Target, a DUF465 domain-containing protein from Pseudoalteromonas: MCKKTCNLIKELPEFRLKIAELELTDKEFAKLLADYCALEQQITAMEQNTVADFELHIKDLKTRCITIKDRLYIRLKHAP

Starting antibody Fv: VH: QVQLQESGPGLVKPSQTLSLTCSFSGFPLTGKVMAIGWIRQPSGKGLEWLAYINAKDEKSYNPSLKSRLTISKDTSKNQVSLKITSVTAADTAVYFCARMLVNTIYYWGQGTLVTVSS VL: DIQMTQSTSSLSASVGDRVTITCRASQRITFQLAWYQQKPGKAVKLLIYYASSLESGVPSRFSGSGSGTDYTLTISSLQQEDFATYFCQQTYDLPLTFGQGTKLEIK

A model of the two together, with the target as the first chain:
């Protein structure tokens, strides 16, 4: 599970150490990060089975993923 | 148009094998995470997942019934079949076929009632 | 196995009411939960996927929320056609398991 945060680290490399720190010390951040990782895995699984019927569902989940990432980013910015 | 239609015997005697067929149309069964599954609902009771099968012939069974369940597919006919051996009155239920993606049921068949009675 | 609990088996309400149906998982399922509607004589219908995403064609008065182990389905203004039985299902792990259902009845 923690290894799947590579996508967040790839996108926010300047926060790599802070992500690791907050995962251990901020319970709300850890929950939100786990939810992000689970959603990324769901999207990846659906994309590997691309059929037209589910393109809108994949787009919806990607939009939700951006929302969770924004919330993670806000908590990262507020960390000392 | 996604369609799923169950067919079954209606009535089965105890100790016999229950055979169900799901005929589906309007989509290709492809990939590892899209599956056709079976769910049942005994009268006045909740839903119970039984099994699913994907295009790669990978199968998953509810472990509580695994020794009695066999799921198979006929890709040329767009059909998925379920057999339940050694049935009892506890197997009386409405049986649903389902189109699933990553364990979520996006489309349900209408359901078919199977009664196990002497 | 992950147990899904809908603590309320039956709920009476009037047209126009706000209705909330709850579902609890025996462990964290990270939003991997769906809600279904079952009416007599009709096929079971997906309402909500991935805890809070509304399926196409489902009225906007339906919403899903929750996290971790506790999830809810809300109908913001109950309509005549919403009287049905509602099931939650975890999509997290095998075996796939459902809540016992909540029957919503007209008052």

The site comprised two helical stretches of the target, Lys31 to Met46 and His57 to Arg64, and the intervening loop carrying Asn49, Val51, Asp53 and Phe54. The heavy chain covered the loop and the end of the first helix, while the light chain lay across both helices. Numbering is sequential along each chain. All structures and binding outcomes here come from computation, and none was measured.

## Mutant 1: light-chain S52D and S53R

With S52D and S53R in light-chain CDR-L2, the design scored far below the starting antibody, which remained the running best. Both serines had hydrogen-bonded to target Arg64, and Ser53 also to target Asp60. The mutant could not be placed reliably. An arginine beside Arg64 may have been repelled, but neither mutation was tested alone.

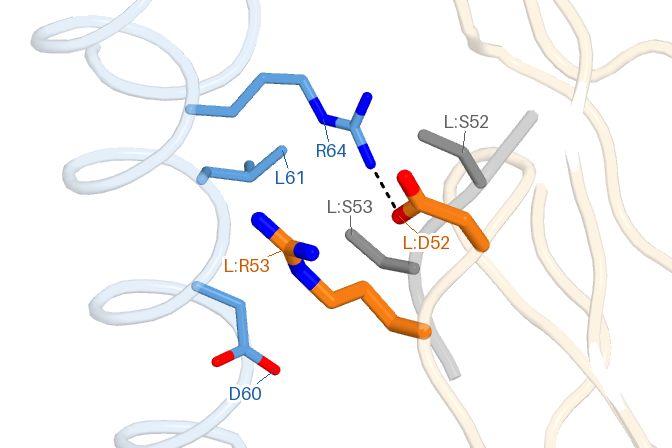
Light-chain S52D and S53R with target Asp60, Leu61 and Arg64, showing old side chains in gray, new ones in orange and target residues in blue. Dashes in these pictures mark polar contacts in a single prediction; the discussion ignores those that don't recur across predictions.

## Mutant 2: light-chain Q32L

Q32L in light-chain CDR-L1 was predicted to destabilize the complex severely and was dropped. The glutamine had only grazed target Ala38, yet leucine left no dependable binding pose. That slight contact does not explain so large a loss.

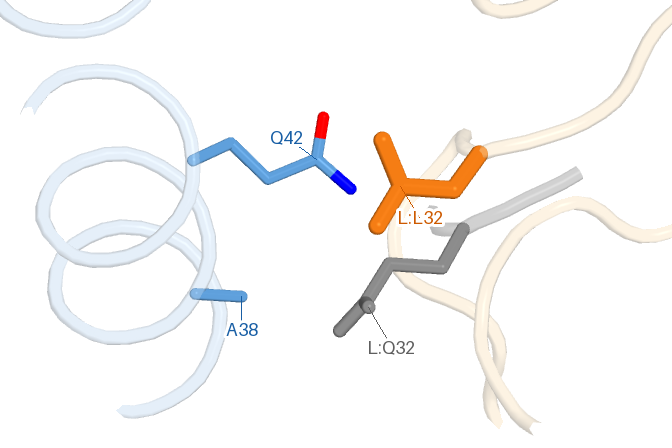
Light-chain Q32L with target Ala38 and Gln42.

## Mutant 3: heavy-chain R99L and light-chain S53T

Pairing heavy-chain R99L with light-chain S53T put the score far below the running best. In CDR-H3, Arg99 had formed a salt bridge with target Asp53 and rested against Phe54, while light-chain Ser53 had bonded to target Asp60 and Arg64. No trustworthy complex emerged. Leucine cannot make a salt bridge, a plausible cause, although threonine's extra methyl group may also have interfered.

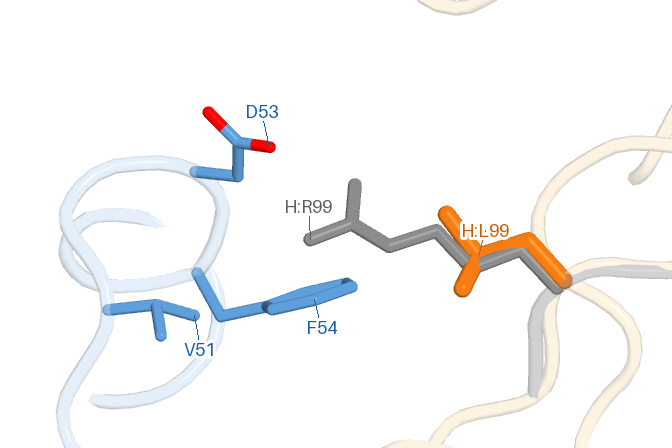
Heavy-chain R99L, superimposed on the earlier design's pose, with target Val51, Asp53 and Phe54.

## Mutant 4: heavy-chain M34L and light-chain S52Q

Heavy-chain M34L and light-chain S52Q together were predicted to stabilize the complex, and both were carried forward. In CDR-H1, Met34 had leaned on target Val51, whereas Leu34 met Phe54. Light-chain Gln52 kept the hydrogen bond to target Arg64 and also packed against it, as a longer polar side chain can. Either change may have supplied the gain, which came despite heavy-chain Lys32 losing its backbone bond to target Asn49 and light-chain Glu55 its packing against target His57.

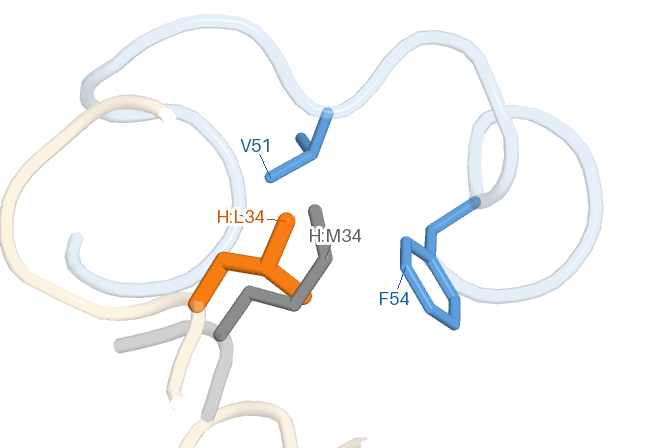
Heavy-chain M34L with target Val51 and Phe54.

## Mutant 5: light-chain Q32L

Light-chain Q32L, now made on the new running best, scored far below it. Gln32 had only brushed target Ala38 and Gln42, and the mutant's placement was again uncertain. Failure in both backgrounds suggests a role beyond direct contact, perhaps in supporting the neighbouring loops.

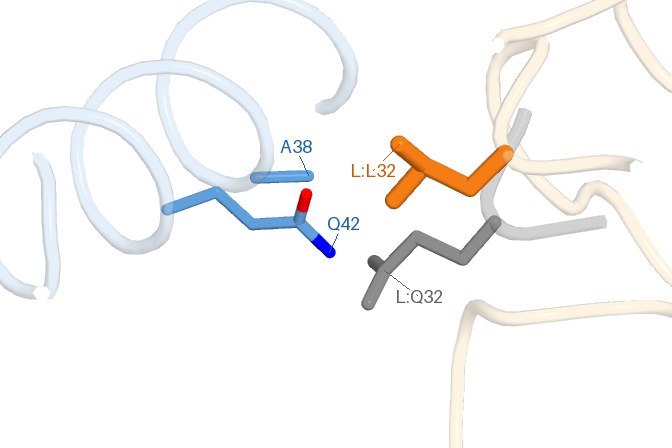
Light-chain Q32L beside target Ala38 and Gln42.

## Mutant 6: heavy-chain L34F and L101I

A large destabilization was predicted for heavy-chain L34F with L101I, so both leucines stayed. Each had touched target Phe54, and Leu101 in CDR-H3 also reached target Met46. The mutant yielded no convincing pose. Both replacements are hydrophobic, so shape was the likelier problem, whether from the bulkier ring, the shifted branch point or both.

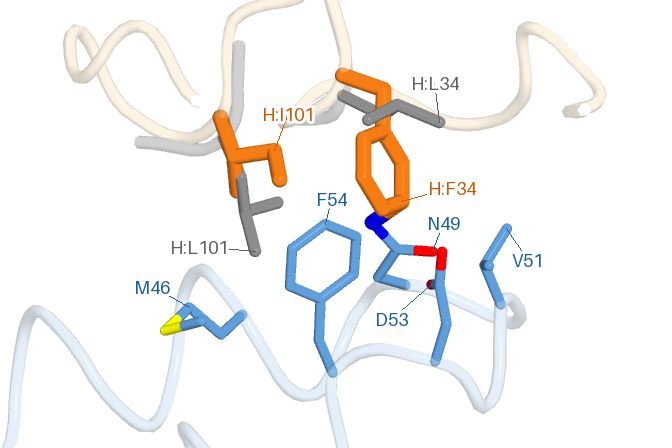
Heavy-chain L34F and L101I with target Met46, Asn49, Val51, Asp53 and Phe54.

## Mutant 7: light-chain T30S

T30S in light-chain CDR-L1 scored above the running best and was kept. Threonine had made only glancing contact with target Asp35 and Ala38, but serine hydrogen-bonded to Asp35. Without the methyl group, the hydroxyl may have been freer to face the carboxylate. Elsewhere, heavy-chain Thr30 gained a hydrogen bond to target Thr50.

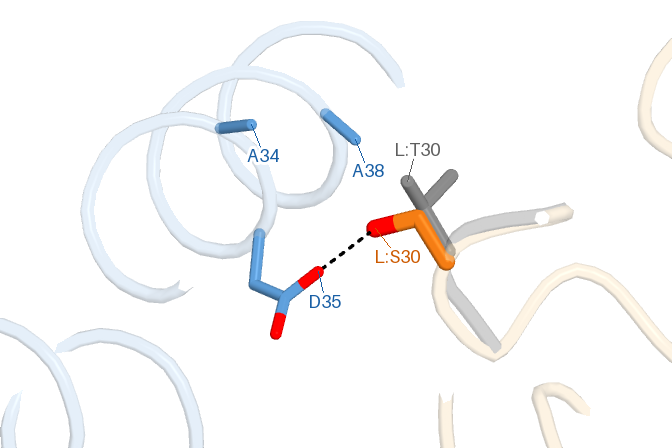
Light-chain T30S with target Ala34, Asp35 and Ala38.

## Mutant 8: light-chain R28E and Y50Q

Light-chain R28E and Y50Q were predicted to destabilize the complex greatly, and neither was retained. Arg28 had sat against the similarly charged target Lys31, but Glu28 lay near target Asp35, trading one likely repulsion for another.

Light-chain Tyr50 had packed against target Leu39, Gln42, Leu61 and Arg64 and bonded to the Leu39 backbone. Glutamine gained a hydrogen bond to Gln42 but gave up Leu39 and the packing on Arg64. Some heavy-chain contacts also disappeared. Losing the broad aromatic ring probably hurt, though its share cannot be separated from that of R28E.

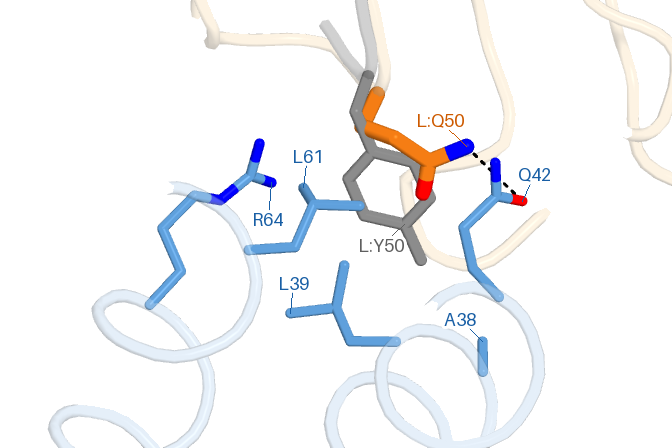
Light-chain Y50Q with target Ala38, Leu39, Gln42, Leu61 and Arg64.

## Mutant 9: light-chain E55M

The light-chain E55M mutant scored far below the running best. In CDR-L2, glutamate had both touched and hydrogen-bonded to target His57. Methionine kept only the packing, suggesting that this histidine favors a polar partner. Heavy-chain Pro28, Thr30 and Val102 also lost their respective contacts with target Val51, Thr50 and Met46.

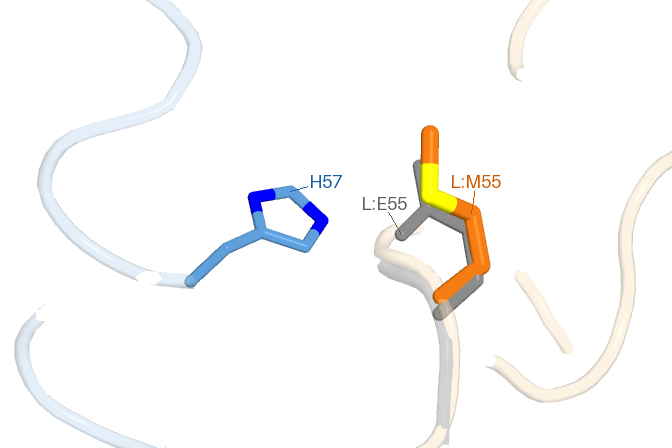
Light-chain E55M with target His57.

## Mutant 10: heavy-chain P28S

P28S in heavy-chain CDR-H1 left the score essentially unchanged and was not adopted. Proline had rested on target Val51, while serine found no consistent partner. Heavy-chain Thr30 lost its bond to target Thr50, but the heavy-chain Leu34 backbone gained one to target Asn49. These changes were presumably minor or offsetting.

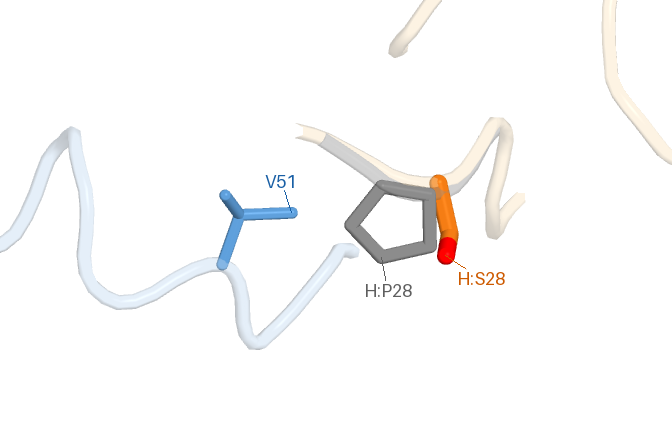
Heavy-chain P28S with target Val51.

## Mutant 11: heavy-chain T30S

Heavy-chain T30S scored about level with the running best, so threonine stayed. The hydrogen bond to target Thr50 gave way to faint contact with Asn49 and Val51, and heavy-chain Pro28 came off Val51. This edge of CDR-H1 appeared to contribute little.

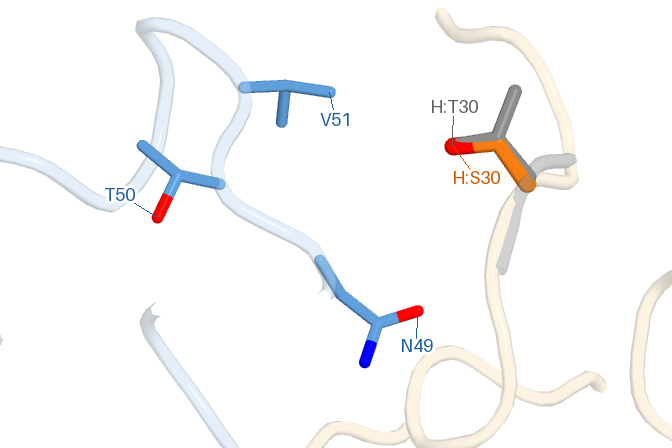
Heavy-chain T30S with target Asn49, Thr50 and Val51.

## Mutant 12: heavy-chain V33K

V33K in heavy-chain CDR-H1 was predicted to stabilize the complex and joined the running best. Valine had packed against target Ala45. Lysine kept that contact, lay against Asn49 and hydrogen-bonded to it through the backbone. No salt bridge appeared, so reach and backbone position may have mattered more than charge. Meanwhile, heavy-chain Thr30 lost its bond to target Thr50, and heavy-chain Leu101 its contact with Asn49.

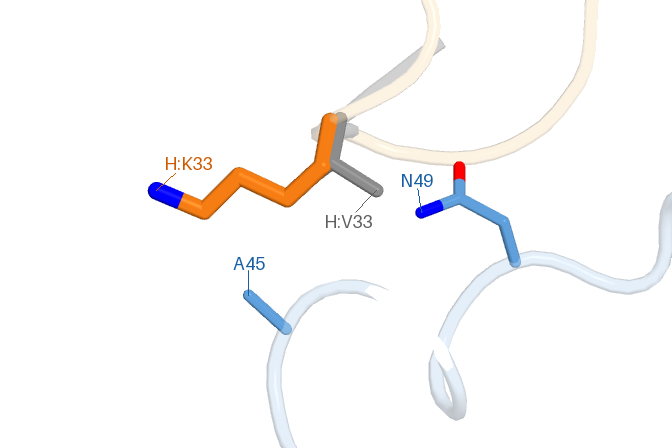
Heavy-chain V33K with target Ala45 and Asn49.

## Mutant 13: heavy-chain V102S and Y106F

V102S and Y106F in heavy-chain CDR-H3 sent the score far below the running best. Val102 had nestled against target Gln42, Ala45 and Met46, whereas serine scarcely reached the first two. Phe106 preserved the tyrosine's packing on target Phe54 and His57 and added Met46. This points to lost hydrophobic contact at position 102, without isolating it. Light-chain Ser30, Tyr50 and Gln52 also lost hydrogen bonds to the target.

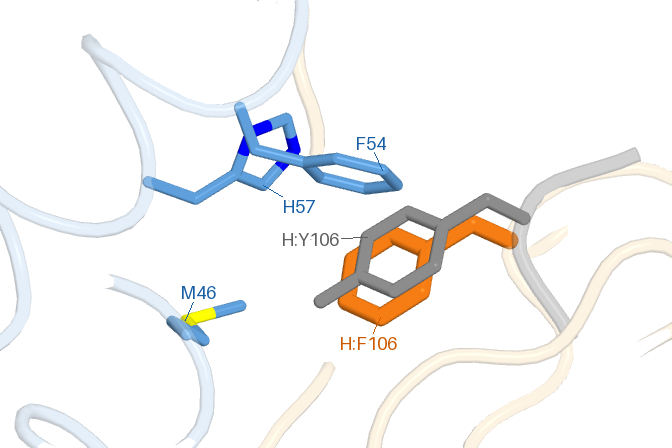
Heavy-chain Y106F with target Met46, Phe54 and His57.

## Mutant 14: light-chain R28Y

Light-chain R28Y made no appreciable difference to predicted stability and was not kept. Tyrosine still lay against target Lys31, removed the pairing of like charges and hydrogen-bonded to the side chain and backbone of target Asp35. These apparently better contacts do not explain the flat result.

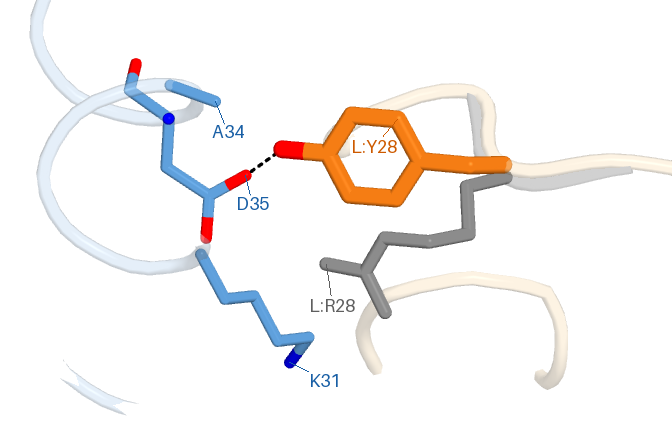
Light-chain R28Y with target Lys31, Ala34 and Asp35.

## Mutant 15: heavy-chain V102L

Heavy-chain V102L was predicted to destabilize the complex sharply and was discarded. Like valine, leucine contacted target Gln42, Ala45 and Met46, but light-chain Ser30 and Gln52 lost their bonds to target Asp35 and Arg64. The mutant containing V102S had lost these too, so a side chain either larger or smaller than valine may shift how the whole Fv sits.

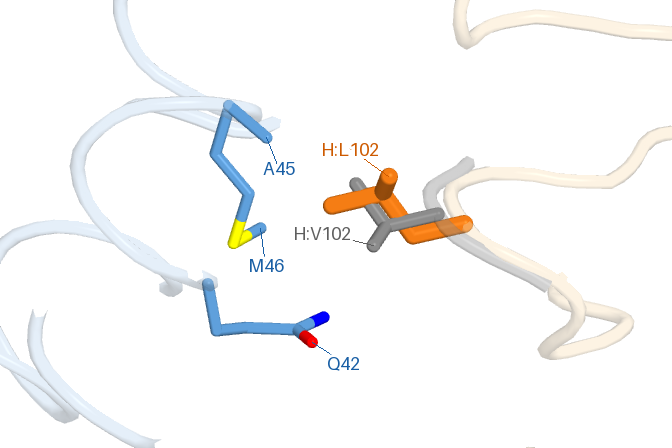
Heavy-chain V102L with target Gln42, Ala45 and Met46.

## The overall best design

Mutant 12 was the best design and scored far above the start, carrying heavy-chain V33K and M34L with light-chain T30S and S52Q. Its interface was confidently predicted.

Final sequence: VH: QVQLQESGPGLVKPSQTLSLTCSFSGFPLTGKKLAIGWIRQPSGKGLEWLAYINAKDEKSYNPSLKSRLTISKDTSKNQVSLKITSVTAADTAVYFCARMLVNTIYYWGQGTLVTVSS VL: DIQMTQSTSSLSASVGDRVTITCRASQRISFQLAWYQQKPGKAVKLLIYYAQSLESGVPSRFSGSGSGTDYTLTISSLQQEDFATYFCQQTYDLPLTFGQGTKLEIK

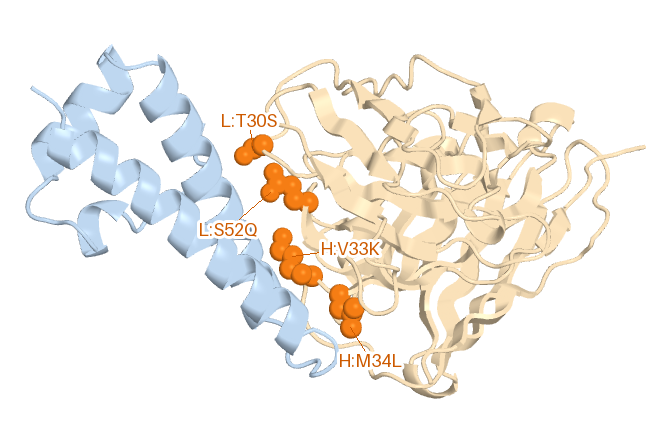
The whole final complex, with the target in pale blue, the binder in pale orange and side chains that differ from the start as orange spheres.

On the heavy chain, the predictions favor closely fitted hydrophobic residues over target Ala45, Met46 and Phe54, namely Leu101, Val102 and a ring at 106, with Arg99 paired to target Asp53. They also favor a long side chain at 33, where lysine reached target Asn49. Leu34 ended up bonding to Asn49 through its backbone, though its benefit was seen only alongside light-chain S52Q.

On the light chain, they favor Tyr49 and Tyr50 against the helices, surrounded by hydrogen-bonding partners: Ser30 for target Asp35, Gln52 for Arg64, Ser53 for Asp60 and Arg64, and Glu55 for His57.

Single mutations argue against leucine at light-chain 32 or heavy-chain 102, and methionine at light-chain 55. Paired mutations warn less specifically against removing heavy-chain Arg99 or light-chain Tyr50, reshaping heavy-chain Leu34 and Leu101, or adding charges at light-chain 52 and 53. Heavy-chain 28 and 30 and light-chain 28 tolerated the single mutations tried, with no predicted gain in binding.